Building a better antibody face for an integron-associated effector-binding domain

The target is an integron-associated effector binding protein domain-containing protein from Bacteroidota, and the sequence shown may be one domain of it. The binder is an antibody Fv, a paired VH and VL. Residues are numbered sequentially along each chain shown, so the numbers follow no antibody scheme.

Target sequence: MGKMISEDMPNSIPNRIDNTIYSIYTDYEKDHTKPYTTVLGCKVESLDYIPEGMVGYSFDGGDYVKFTTKGDLSKDLVINEWLKIWEMDMGRLFTADFEVYGEKAQNPSDAEVEIFIAVK

Starting binder, VH and VL: VH: EVKLEESGGGLVQPGGSMKLSCATSGFSLNNAIIDWVRQSPEKGLEWVAEIISVPLHVATYYAESVKGRFTISRDDSKRRVYLQMNTLRAEDTGIYYCTGRNGGRPGSTYWGQGTLVTVSA VL: DVVMTQTPLSLPVSLGNQASISCRSSQSVDDSNLLNYLHWYLQKPGQSPKLLIYKTSNRASGVPDRFSGSGSGTDFTLKISRVEAEDLGVYFCSQHTLHSITFGSGTKLEIK

This is the structural model for those sequences.
């Protein structure tokens, strides 16, 4: 289970675990064809202190399928991976799904991005 | 129930501009692929533009014949997709349909009823 | 650039008989790219196109089982086993590639 403080300024989150950026899709009304919440943030140790203008989230563990894509971020790398995921029949739970931008994603022209899909 | 409904067509002179609207209901624009496709007697069905939406990103794509002249966009609060058409030519004449797919599920492909665009002097 | 060739362009048929429509693509659908699909649409007179068959052989919701699709690579076929009056219209094949769609020229199904 990870804890996150969401907002668009990751360097302003002093209690973050590292510089990894997470894009999180959660609070699904039903599935990906209905409304859900998007969150951009960093993983933190505690939600005791939440900077003004940000929100904290806590997510349960579970089973995930990991997808890894590598290439130039400016050439629709992440979009094209989601298109492939949409075509797959993998028993999605629609609880919380993650895009992970870690150390290997820091070079935009040759980035490695991981996508985690919650499954049954 | 999914529903797509086009509007905004009409008569326009060459070189003019027009904005088409596609009202959507019954699915989320945040996980949809929406295309504009036009139909004419001379060219049949011809793909025009696509807007694809994933969780935190929106991308747009265009047929070569309309690049630089047409712009596809969306307004989620109004549940609409738009096609702004500039520098119109006679060959742009046709019935314009919006068509939508939920999250890339081709078995859930829907078409509107179309709106007629006539480009004539 | 993908080119889709449909034959025949006009197909007169007697009610109750079988109809067969061919679609050939200049680009193989069996490409290892998962985002390369062949679909069939029916446009009835005065209506917009409607999805009939997706991913070569899957019938869309509400489509009767007298419609079947088959094929691979560049050659695809739509069959109607027993044509009914409600099947009249123009049939289009389409190839959906990454961020692009190409349509065939259409086959007009008519009753003899």
């Amino acid at each position: 289970m990870g804890k996150m403080i969401s907002e668009d300024m990751p360097n302003s989150i002093p209690n973050r675990i590292d510089n990894t950026i997470y894009s999180i899709y959660t609070d699904y009304e039903k599935d990906h064809t209905k409304p859900y919440t998007t969150v951009l943030g960093c993983k933190v140790e505690s939600l005791d202190y939440i900077p003004e203008g940000m929100v904290g989230y806590s997510f349960d563990g579970g089973d995930y399928v990991k997808f890894t894509t590598k290439g130039d971020l400016s050439k629709d790398l992440v979009i094209n991976e989601w298109l492939k995921i949409w075509e797959m029949d993998m028993g999605r739970l629609f609880t919380a799904d993650f895009e992970v931008y870690g150390e290997k994603a820091q070079n935009p022209s040759d980035a490695e991005v991981e996508i985690f899909i919650a499954v049954k | 129930e999914v529903k797509l409904e086009e509007s905004g067509g009409g008569l326009v002179q060459p070189g003019g501009s027009m904005k088409l609207s596609c009202a959507t209901s019954g699915f989320s624009l945040n996980n949809a692929i929406i295309d504009w496709v036009r139909q004419s007697p001379e060219k049949g069905l011809e793909w025009v533009a696509e807007i694809i939406s994933v969780p935190l990103h929106v991308a747009t794509y265009y047929a070569e014949s309309v690049k630089g002249r047409f712009t596809i966009s969306r307004d989620d609060s109004k549940r609409r997709v738009y096609l702004q058409m500039n520098t119109l030519r006679a060959e742009d004449t046709g019935i314009y349909y919006c068509t939508g797919r939920n999250g890339g599920r081709p078995g859930s492909t829907y078409w509107g009823q179309g709106t007629l665009v006539t480009v004539s002097a | 650039d993908v080119v889709m060739t449909q034959t025949p362009l006009s197909l007169p048929v007697s009610l109750g008989n079988q109809a067969s429509i061919s679609c050939r693509s200049s680009q193989s659908v069996d490409d290892s790219n998962l985002l390369n699909y062949l679909h069939w649409y029916l446009q009835k007179p005065g209506q917009s196109p409607k999805l009939l068959i997706y991913k070569t052989s899957n019938r869309a919701s509400g489509v009767p089982d007298r419609f079947s699709g088959s094929g691979s690579g560049t050659d695809f076929t739509l069959k109607i086993s027993r044509v009914e009056a409600e099947d009249l219209g123009v049939y289009f094949c389409s190839q959906h590639t990454l961020h692009s769609i190409t349509f065939g020229s259409g086959t007009k199904l008519e009753i003899k």

The binding site combines three surfaces of the target. A helix offers Trp82, Leu83, Trp86 and Glu87, neighboring strands offer Tyr25, Tyr36 and Thr38, and a loop offers His32 and Thr33. It is a largely aromatic and greasy patch with charges around it. In the starting design, VH does most of the work through its three CDR loops, while VL adds contacts along the helix, including a salt bridge from VL Lys55 to the target's Glu87.

Structures and binding effects alike are computed here, not measured in an experiment. Each trial changes one or two residues of the parent, meaning the best design so far, and a substitution is carried forward only if the prediction improves.

Trial 1: We are deciding which designs to keep, so should the variant with VH Pro55 to Arg and VH Gly103 to Pro bind the target worse than the parent?

Result: No, it is predicted to bind better, and it becomes the new parent. Position 55 is in CDR-H2, where Pro lies against the target's Tyr25, Tyr36 and Trp82. Arg keeps those contacts, reaches Trp86 and adds hydrogen bonds to Tyr28 and Tyr36, though it sits near the like-charged Arg92. Position 103 is in CDR-H3, where Gly makes only faint contact; Pro rests on the target's Leu83 and Trp86, and its backbone hydrogen-bonds to His32. Arg's length and polarity probably suit a site rich in Tyr and Trp, but the two substitutions came together, so neither can take the credit.

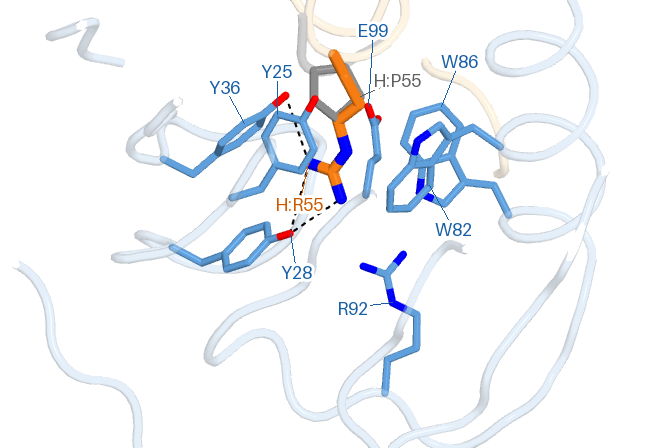
VH Pro55 to Arg, with the old side chain in gray, the new one in orange and target residues including Tyr25, Tyr28, Tyr36, Trp82 and Trp86 in blue. The close-ups each come from a single predicted structure, whose polar contacts are dashed; a bond that most other predictions lack is treated as absent in the text.

Trial 2: Does VH Asn30 to Glu raise, lower or preserve binding to the target?

Result: It is predicted to raise it, and Glu30 joins the parent. This CDR-H1 residue has no steady target contact as Asn, and as Glu it only grazes the target's Tyr36. Nearby, VH Val54 gains contact with the target's Leu83, while VH Asn31 loses its contact with the Tyr36 ring. These small exchanges don't really explain the gain.

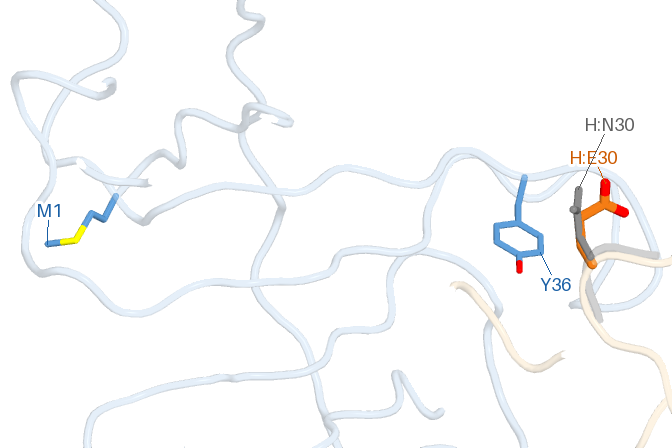
VH Asn30 to Glu, shown with the target's Met1 and Tyr36.

Trial 3: Suppose someone swapped in VL Leu35 to Phe. Would that be an upgrade for binding?

Result: No, it is predicted to be more of a wash, so the parent stays. VL Leu35, in CDR-L1, sits against the target's Leu83 and Lys84, and Phe covers the same two residues. VL Tyr37 loses its contact with the target's Glu87, while VH His57 gains a hydrogen bond to the target's Tyr101. The larger aromatic ring apparently finds nothing new to cover here.

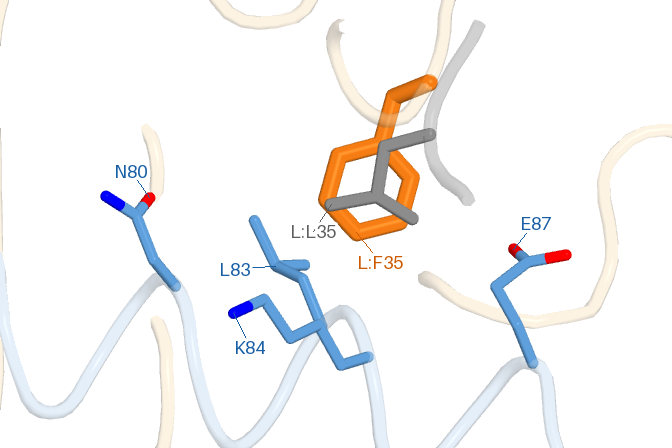
VL Leu35 to Phe, shown with the target's Asn80, Leu83, Lys84 and Glu87.

Trial 4: Would the variant with VH Ala59 to Met and VL Leu35 to Ser outcompete the parent for the target?

Result: Plausibly not; the two are predicted to be evenly matched, and the parent stays. In CDR-H2, Ala59 only brushes the target's Asp76 and Ile79, whereas Met59 makes fuller contact with both. In CDR-L1, the small, polar Ser35 gives up Leu83 and keeps Lys84. The whole binder also shifts: VH Arg55 gains a salt bridge with the target's Glu99, while VH Asn31 loses its hydrogen bonds to His32 and Tyr36. Gains and losses may roughly cancel, but the shift makes it hard to judge either substitution alone.

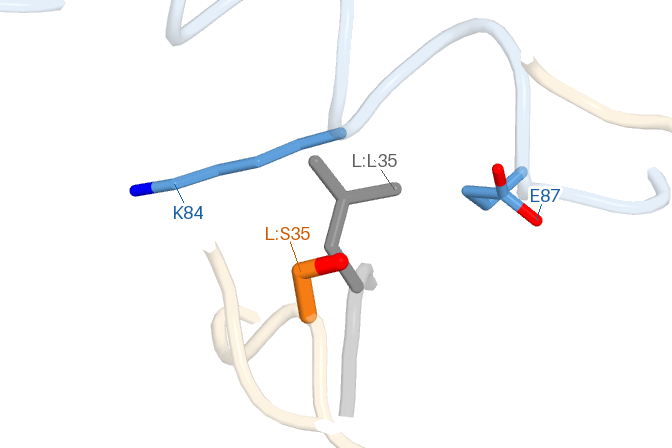
VL Leu35 to Ser, with the old binder laid onto the new pose, shown with the target's Lys84 and Glu87.

Trial 5: Could VH Gly104 to Asp give the binder a tighter hold on the target?

Result: No, a far looser hold is predicted, and the parent stays. Gly104 is in CDR-H3, where its backbone hydrogen-bonds to the target's Glu87. Asp104 instead contacts His32 and Trp86, with a hydrogen bond to His32, but the link to Glu87 is gone, and so is the backbone hydrogen bond from VH Pro103 to His32. A likely factor is that Asp brings negative charge to a spot beside the target's own negative Glu87.

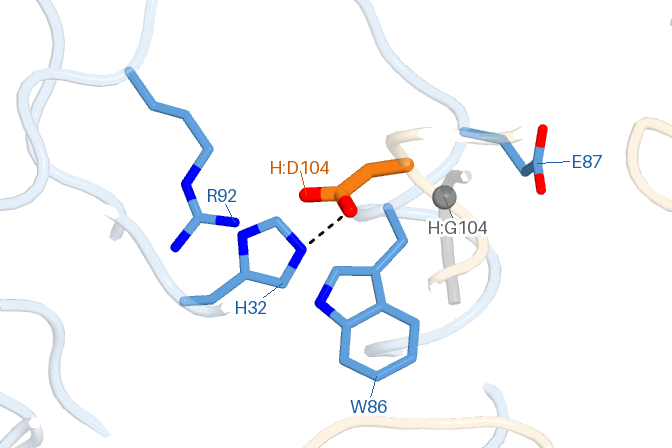
VH Gly104 to Asp, shown with the target's His32, Trp86, Glu87 and Arg92.

Trial 6: If VH Val54 to Phe were adopted, would it be worth keeping for binding purposes?

Result: No, binding is predicted to decline sharply with it, and Val54 stays. Val54 sits in CDR-H2 against the target's Ile79, Trp82, Leu83 and Trp86. Phe54 gains Tyr25 but loses Leu83. Next to it, VH Arg55 loses its hydrogen bond to Tyr28 and its contact with Trp82. Phe is probably too large for this spot, displacing good neighbors for little in return.

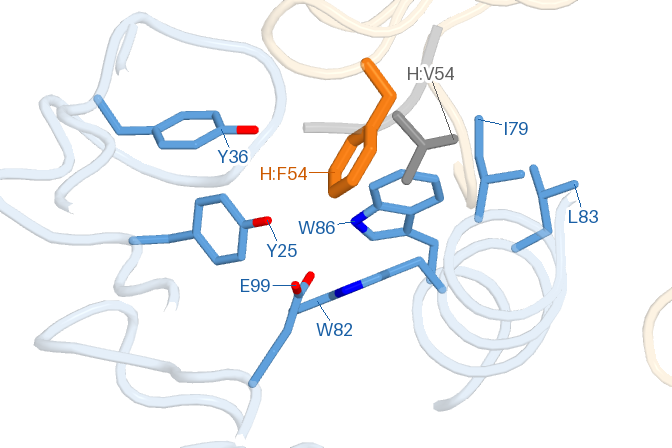
VH Val54 to Phe, shown with target residues including Tyr25, Ile79, Trp82, Leu83 and Trp86.

Trial 7: Should the variant with VH Ser28 to Asn and VL Leu34 to Ile bind the target worse than the parent?

Result: No, it is predicted to bind about the same, so the parent stays. In CDR-H1, Ser28 touches the target's Thr33. Asn28 keeps that contact, and its side chain adds hydrogen bonds to the backbone of His32, Thr33 and Lys34. In CDR-L1, residue 34 trades a light touch on Met88 for one on Asn80. The new hydrogen bonds look attractive, yet the prediction gives them no net credit, and the contacts don't say why.

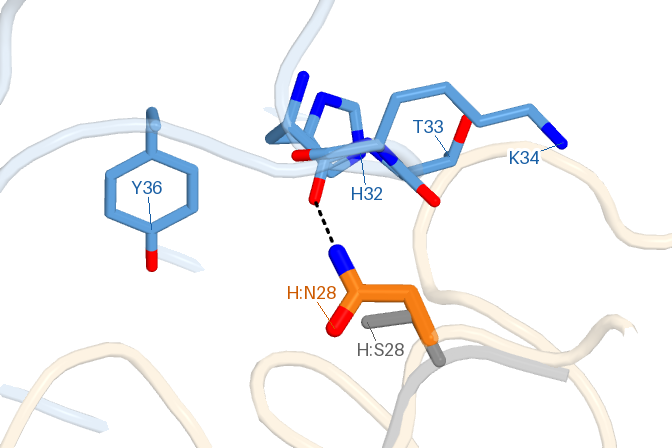
VH Ser28 to Asn, shown with the target's His32, Thr33, Lys34 and Tyr36.

Trial 8: Do VH Asn31 to Asp and VH Leu56 to Ile, taken together, raise, lower or preserve binding?

Result: They are predicted to raise it, and both enter the parent. In CDR-H1, Asn31 hydrogen-bonds to Tyr36 and to the backbone of His32. Asp31 gives up the His32 bond, keeps the one to Tyr36 and adds contact with the Tyr36 ring. In CDR-H2, Leu56 lies on the target's Thr38 and Leu40, while Ile56 moves to Tyr25. VH His57 also gains contact with Glu99 and a hydrogen bond to Tyr101. The acid's partnership with Tyr36 may help, but this pairing can't separate the two substitutions.

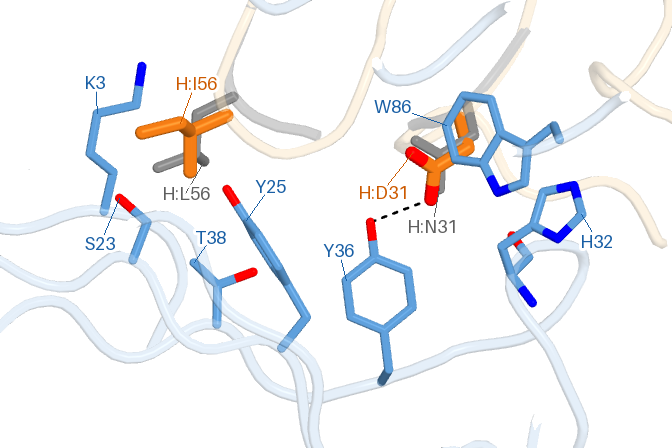
VH Asn31 to Asp and VH Leu56 to Ile, shown with target residues including Tyr25, His32, Tyr36, Thr38 and Trp86.

Trial 9: Suppose someone swapped in VH Gly104 to Gln. Would that be an upgrade for binding?

Result: No, a downgrade is predicted, and Gly104 stays. In this parent, the CDR-H3 Gly lightly touches the target's Trp86 and Glu87. Gln104 rests more fully on Trp86, but contacts elsewhere drop out: VH Asp31 with His32, VH Asn102 with Thr33, and the hydrogen bond from VH His57 to Tyr101. Gln is uncharged, so charge alone can't account for the trouble at 104; any sizable side chain may be unwelcome there.

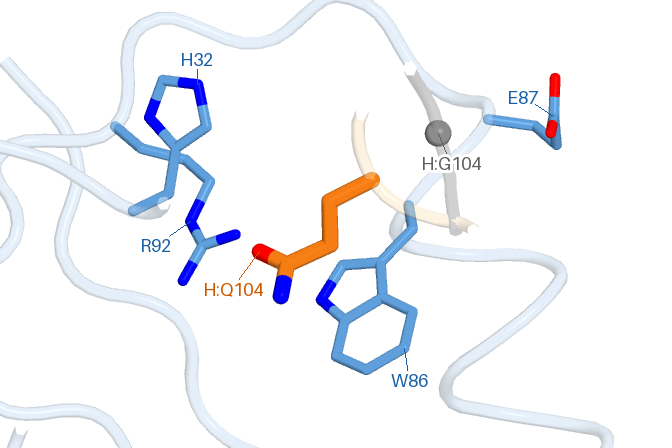
VH Gly104 to Gln, shown with the target's His32, Trp86, Glu87 and Arg92.

Trial 10: Would the VH Ala59 to Tyr variant outcompete the parent for the target?

Result: Plausibly no; it is predicted to lose, and Ala59 stays. At this CDR-H2 position, Tyr makes solid contact with the target's Ile79 and hydrogen-bonds to the backbone of Leu73. Meanwhile, the salt bridge between VL Lys55 and the target's Glu87 disappears, as does VH Pro103's contact with Leu83. The bulky ring's local gains probably don't repay those losses.

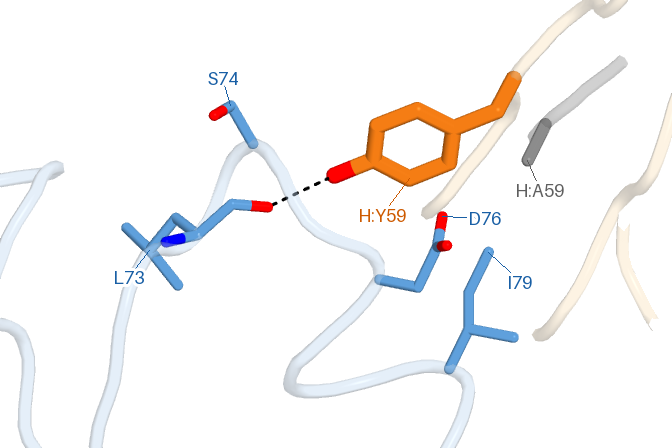
VH Ala59 to Tyr, shown with the target's Leu73, Ser74, Asp76 and Ile79.

Trial 11: Could VH Val54 to Trp together with VL Leu35 to Trp give the binder a tighter hold on the target?

Result: No, a far looser hold is predicted, and the parent stays. Val54 touches the target's Ile79, Trp82 and Trp86 from CDR-H2, and VL Leu35 touches Leu83 from CDR-L1. With Trp at both positions, the model can't place either new side chain reliably, so there are no new contacts to interpret. Excess bulk is a reasonable suspect, though the pair doesn't show which Trp does more harm.

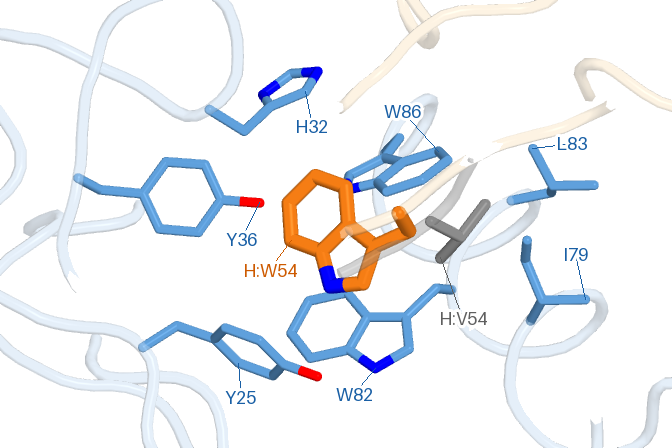
VH Val54 to Trp, shown with target residues including Tyr25, Ile79, Trp82, Leu83 and Trp86.

Trial 12: If VH Val54 to Ile were adopted, would it be worth keeping for binding purposes?

Result: No, binding is predicted to decline with it, and Val54 stays once more. Ile is only slightly larger than Val. It keeps the contacts with the target's Ile79, Trp82 and Trp86 and even adds Leu83, so the contact list doesn't explain the loss. The result does fit a snug spot with little room for extra bulk.

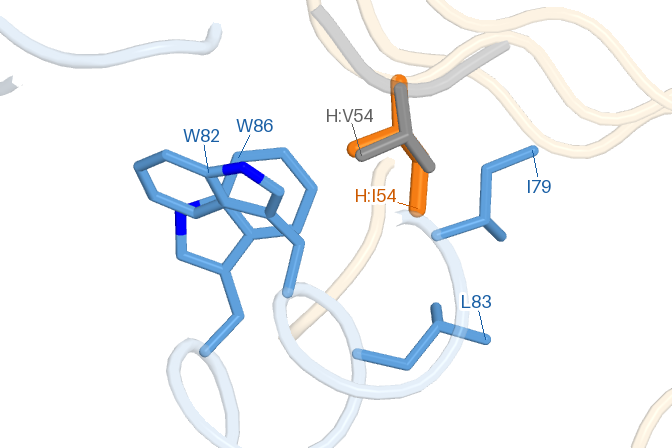
VH Val54 to Ile, shown with the target's Ile79, Trp82, Leu83 and Trp86.

Trial 13: Should the variant with VH Arg55 to Asp and VL Lys55 to Gln bind the target worse than the parent?

Result: Yes, far worse, according to the prediction, and the parent stays. In CDR-H2, Arg55 spans the target's Tyr25, Tyr28, Tyr36, Trp82 and Trp86. Asp55 keeps Tyr25 and Tyr36 and hydrogen-bonds to Tyr36 and Thr38, but it loses Tyr28 and both Trp residues. In CDR-L2, Gln can't replace Lys55's salt bridge with Glu87 and has no steady contact. Asp's shorter reach and the lost charge pair are both plausible causes, and the trial can't rank them.

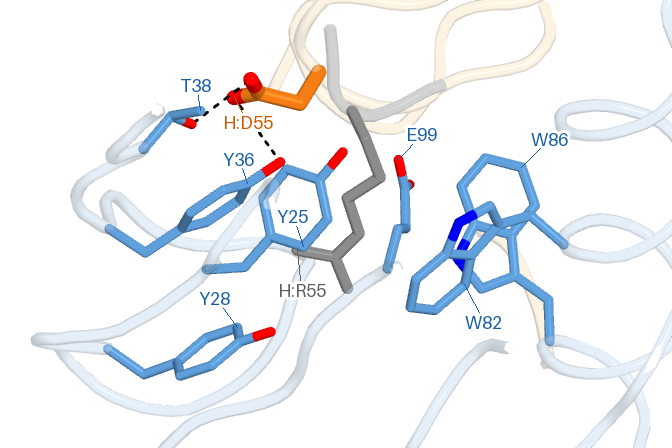
VH Arg55 to Asp, shown with target residues including Tyr25, Tyr28, Tyr36, Trp82 and Trp86.

Trial 14: Do VH Arg55 to Gln and VH Ile56 to Tyr, taken together, raise, lower or preserve binding?

Result: They are predicted to lower it by a wide margin, and the parent stays. Both positions are in CDR-H2. Gln55 keeps Tyr25 and a hydrogen bond to Tyr36, but it no longer reaches Tyr28, Trp82 or Trp86. Tyr56 leaves the target's Tyr25 for Thr38. Gln is shorter than Arg and carries no charge, which may explain part of the drop, but the share due to Tyr56 is unknown.

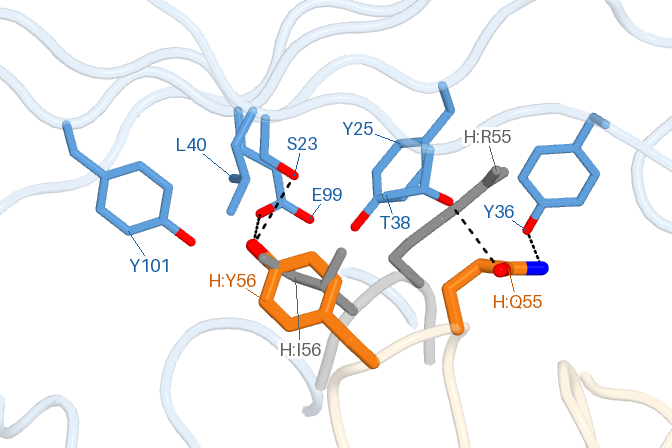
VH Arg55 to Gln and VH Ile56 to Tyr, shown with target residues including Tyr25, Tyr36, Thr38 and Tyr101.

Trial 15: Suppose someone swapped in VH Asp31 to Glu. Would that be an upgrade for binding?

Result: Yes, an upgrade is predicted, and Glu31 joins the parent. This CDR-H1 residue keeps its negative charge, its contacts with the target's His32 and Tyr36 and its hydrogen bond to Tyr36, losing only Trp86. Around it, VH Ile52 settles onto Ile79 and Leu83, and VH Arg55 is no longer crowded by the like-charged Arg92, though it loses its hydrogen bond to Tyr36. The slightly longer acid may let its neighbors sit better.

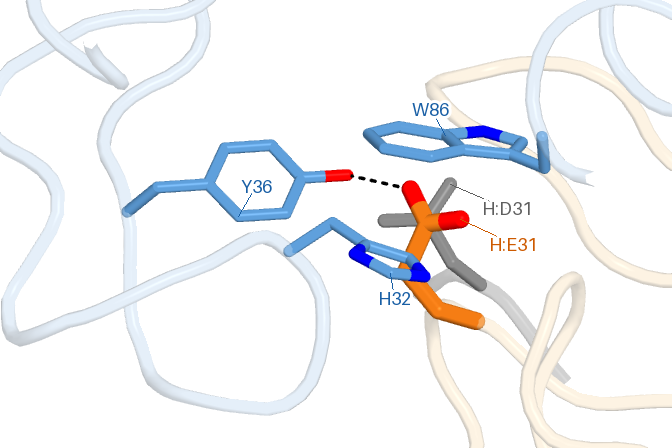
VH Asp31 to Glu, shown with the target's His32, Tyr36 and Trp86.

Trial 16: Would the variant with VH Arg55 to Leu and VL Leu98 to Asn outcompete the parent for the target?

Result: Plausibly no; it is predicted to lose by a wide margin, and the parent stays. In CDR-H2, Leu55 still covers the target's Tyr25, Tyr36 and Trp82, just as Arg does, but the hydrogen bond to Tyr28 is gone. In CDR-L3, Leu98 touches the target's Asn80, and Asn98 has no steady contact. Greasy cover alone may not replace Arg's polar end, though the VL change could share the blame.

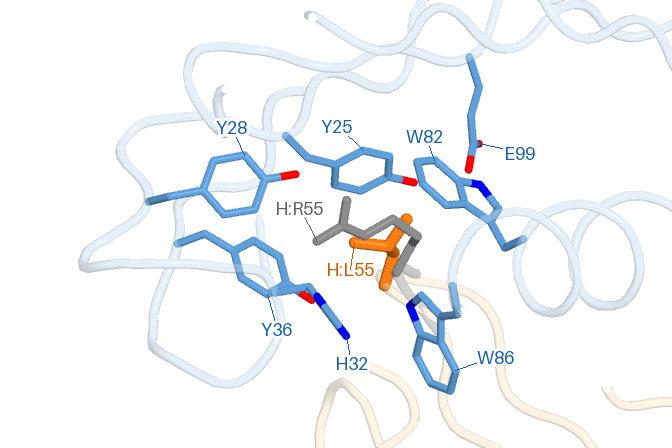
VH Arg55 to Leu, shown with target residues including Tyr25, Tyr28, Tyr36, Trp82 and Trp86.

That was the last trial, so the best design overall is the parent from trial 15. It carries VH Glu30, Glu31, Arg55, Ile56 and Pro103, and it is predicted to bind far better than the starting design.

Final binder, VH and VL: VH: EVKLEESGGGLVQPGGSMKLSCATSGFSLEEAIIDWVRQSPEKGLEWVAEIISVRIHVATYYAESVKGRFTISRDDSKRRVYLQMNTLRAEDTGIYYCTGRNPGRPGSTYWGQGTLVTVSA VL: DVVMTQTPLSLPVSLGNQASISCRSSQSVDDSNLLNYLHWYLQKPGQSPKLLIYKTSNRASGVPDRFSGSGSGTDFTLKISRVEAEDLGVYFCSQHTLHSITFGSGTKLEIK

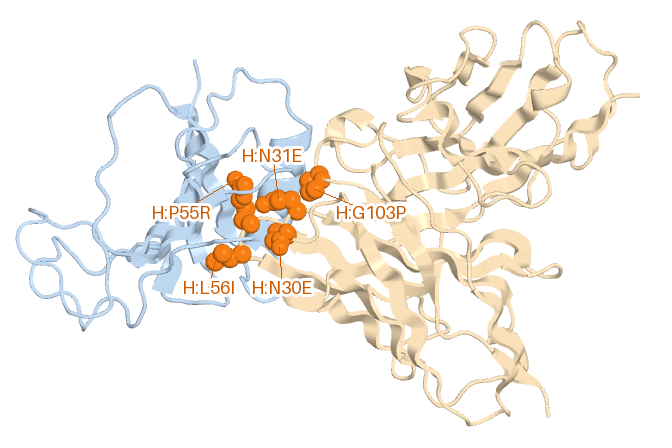
The whole final complex, with the target in pale blue, the binder in pale orange and the side chains that differ from the start as orange spheres.

What does this target want from a binder? The predictions favor a VH-led interface centered on CDR-H2. Position 54 needs a compact, greasy side chain: Val is favored over Ile and Phe, and the Trp variant also did badly, though alongside a second change. Position 55 favors a long, positively charged Arg that can lie across the target's Tyr and Trp residues and still hydrogen-bond. Asp, Gln and Leu all came with steep predicted losses, each with another substitution in tow. Ile at 56 belongs to a favorable pair but isn't proven alone.

In CDR-H1, the predictions favor acids at 30 and 31, with Glu better than Asp at 31, where it partners the target's Tyr36. In CDR-H3, Gly104 is best left without a side chain, particularly a negative one near the target's Glu87. Pro103 looks helpful but arrived together with Arg55.

At the edges, VH Ala59 gains nothing clear from a larger residue, and Tyr there is predicted to hurt. VL position 35 tolerates Phe, and perhaps Ser. VL Lys55 is worth keeping for its salt bridge with Glu87, although its loss was never tested alone. The broader caution is that an added contact or hydrogen bond is not a gain in itself: several variants here acquire one and are still predicted to bind no better, or worse.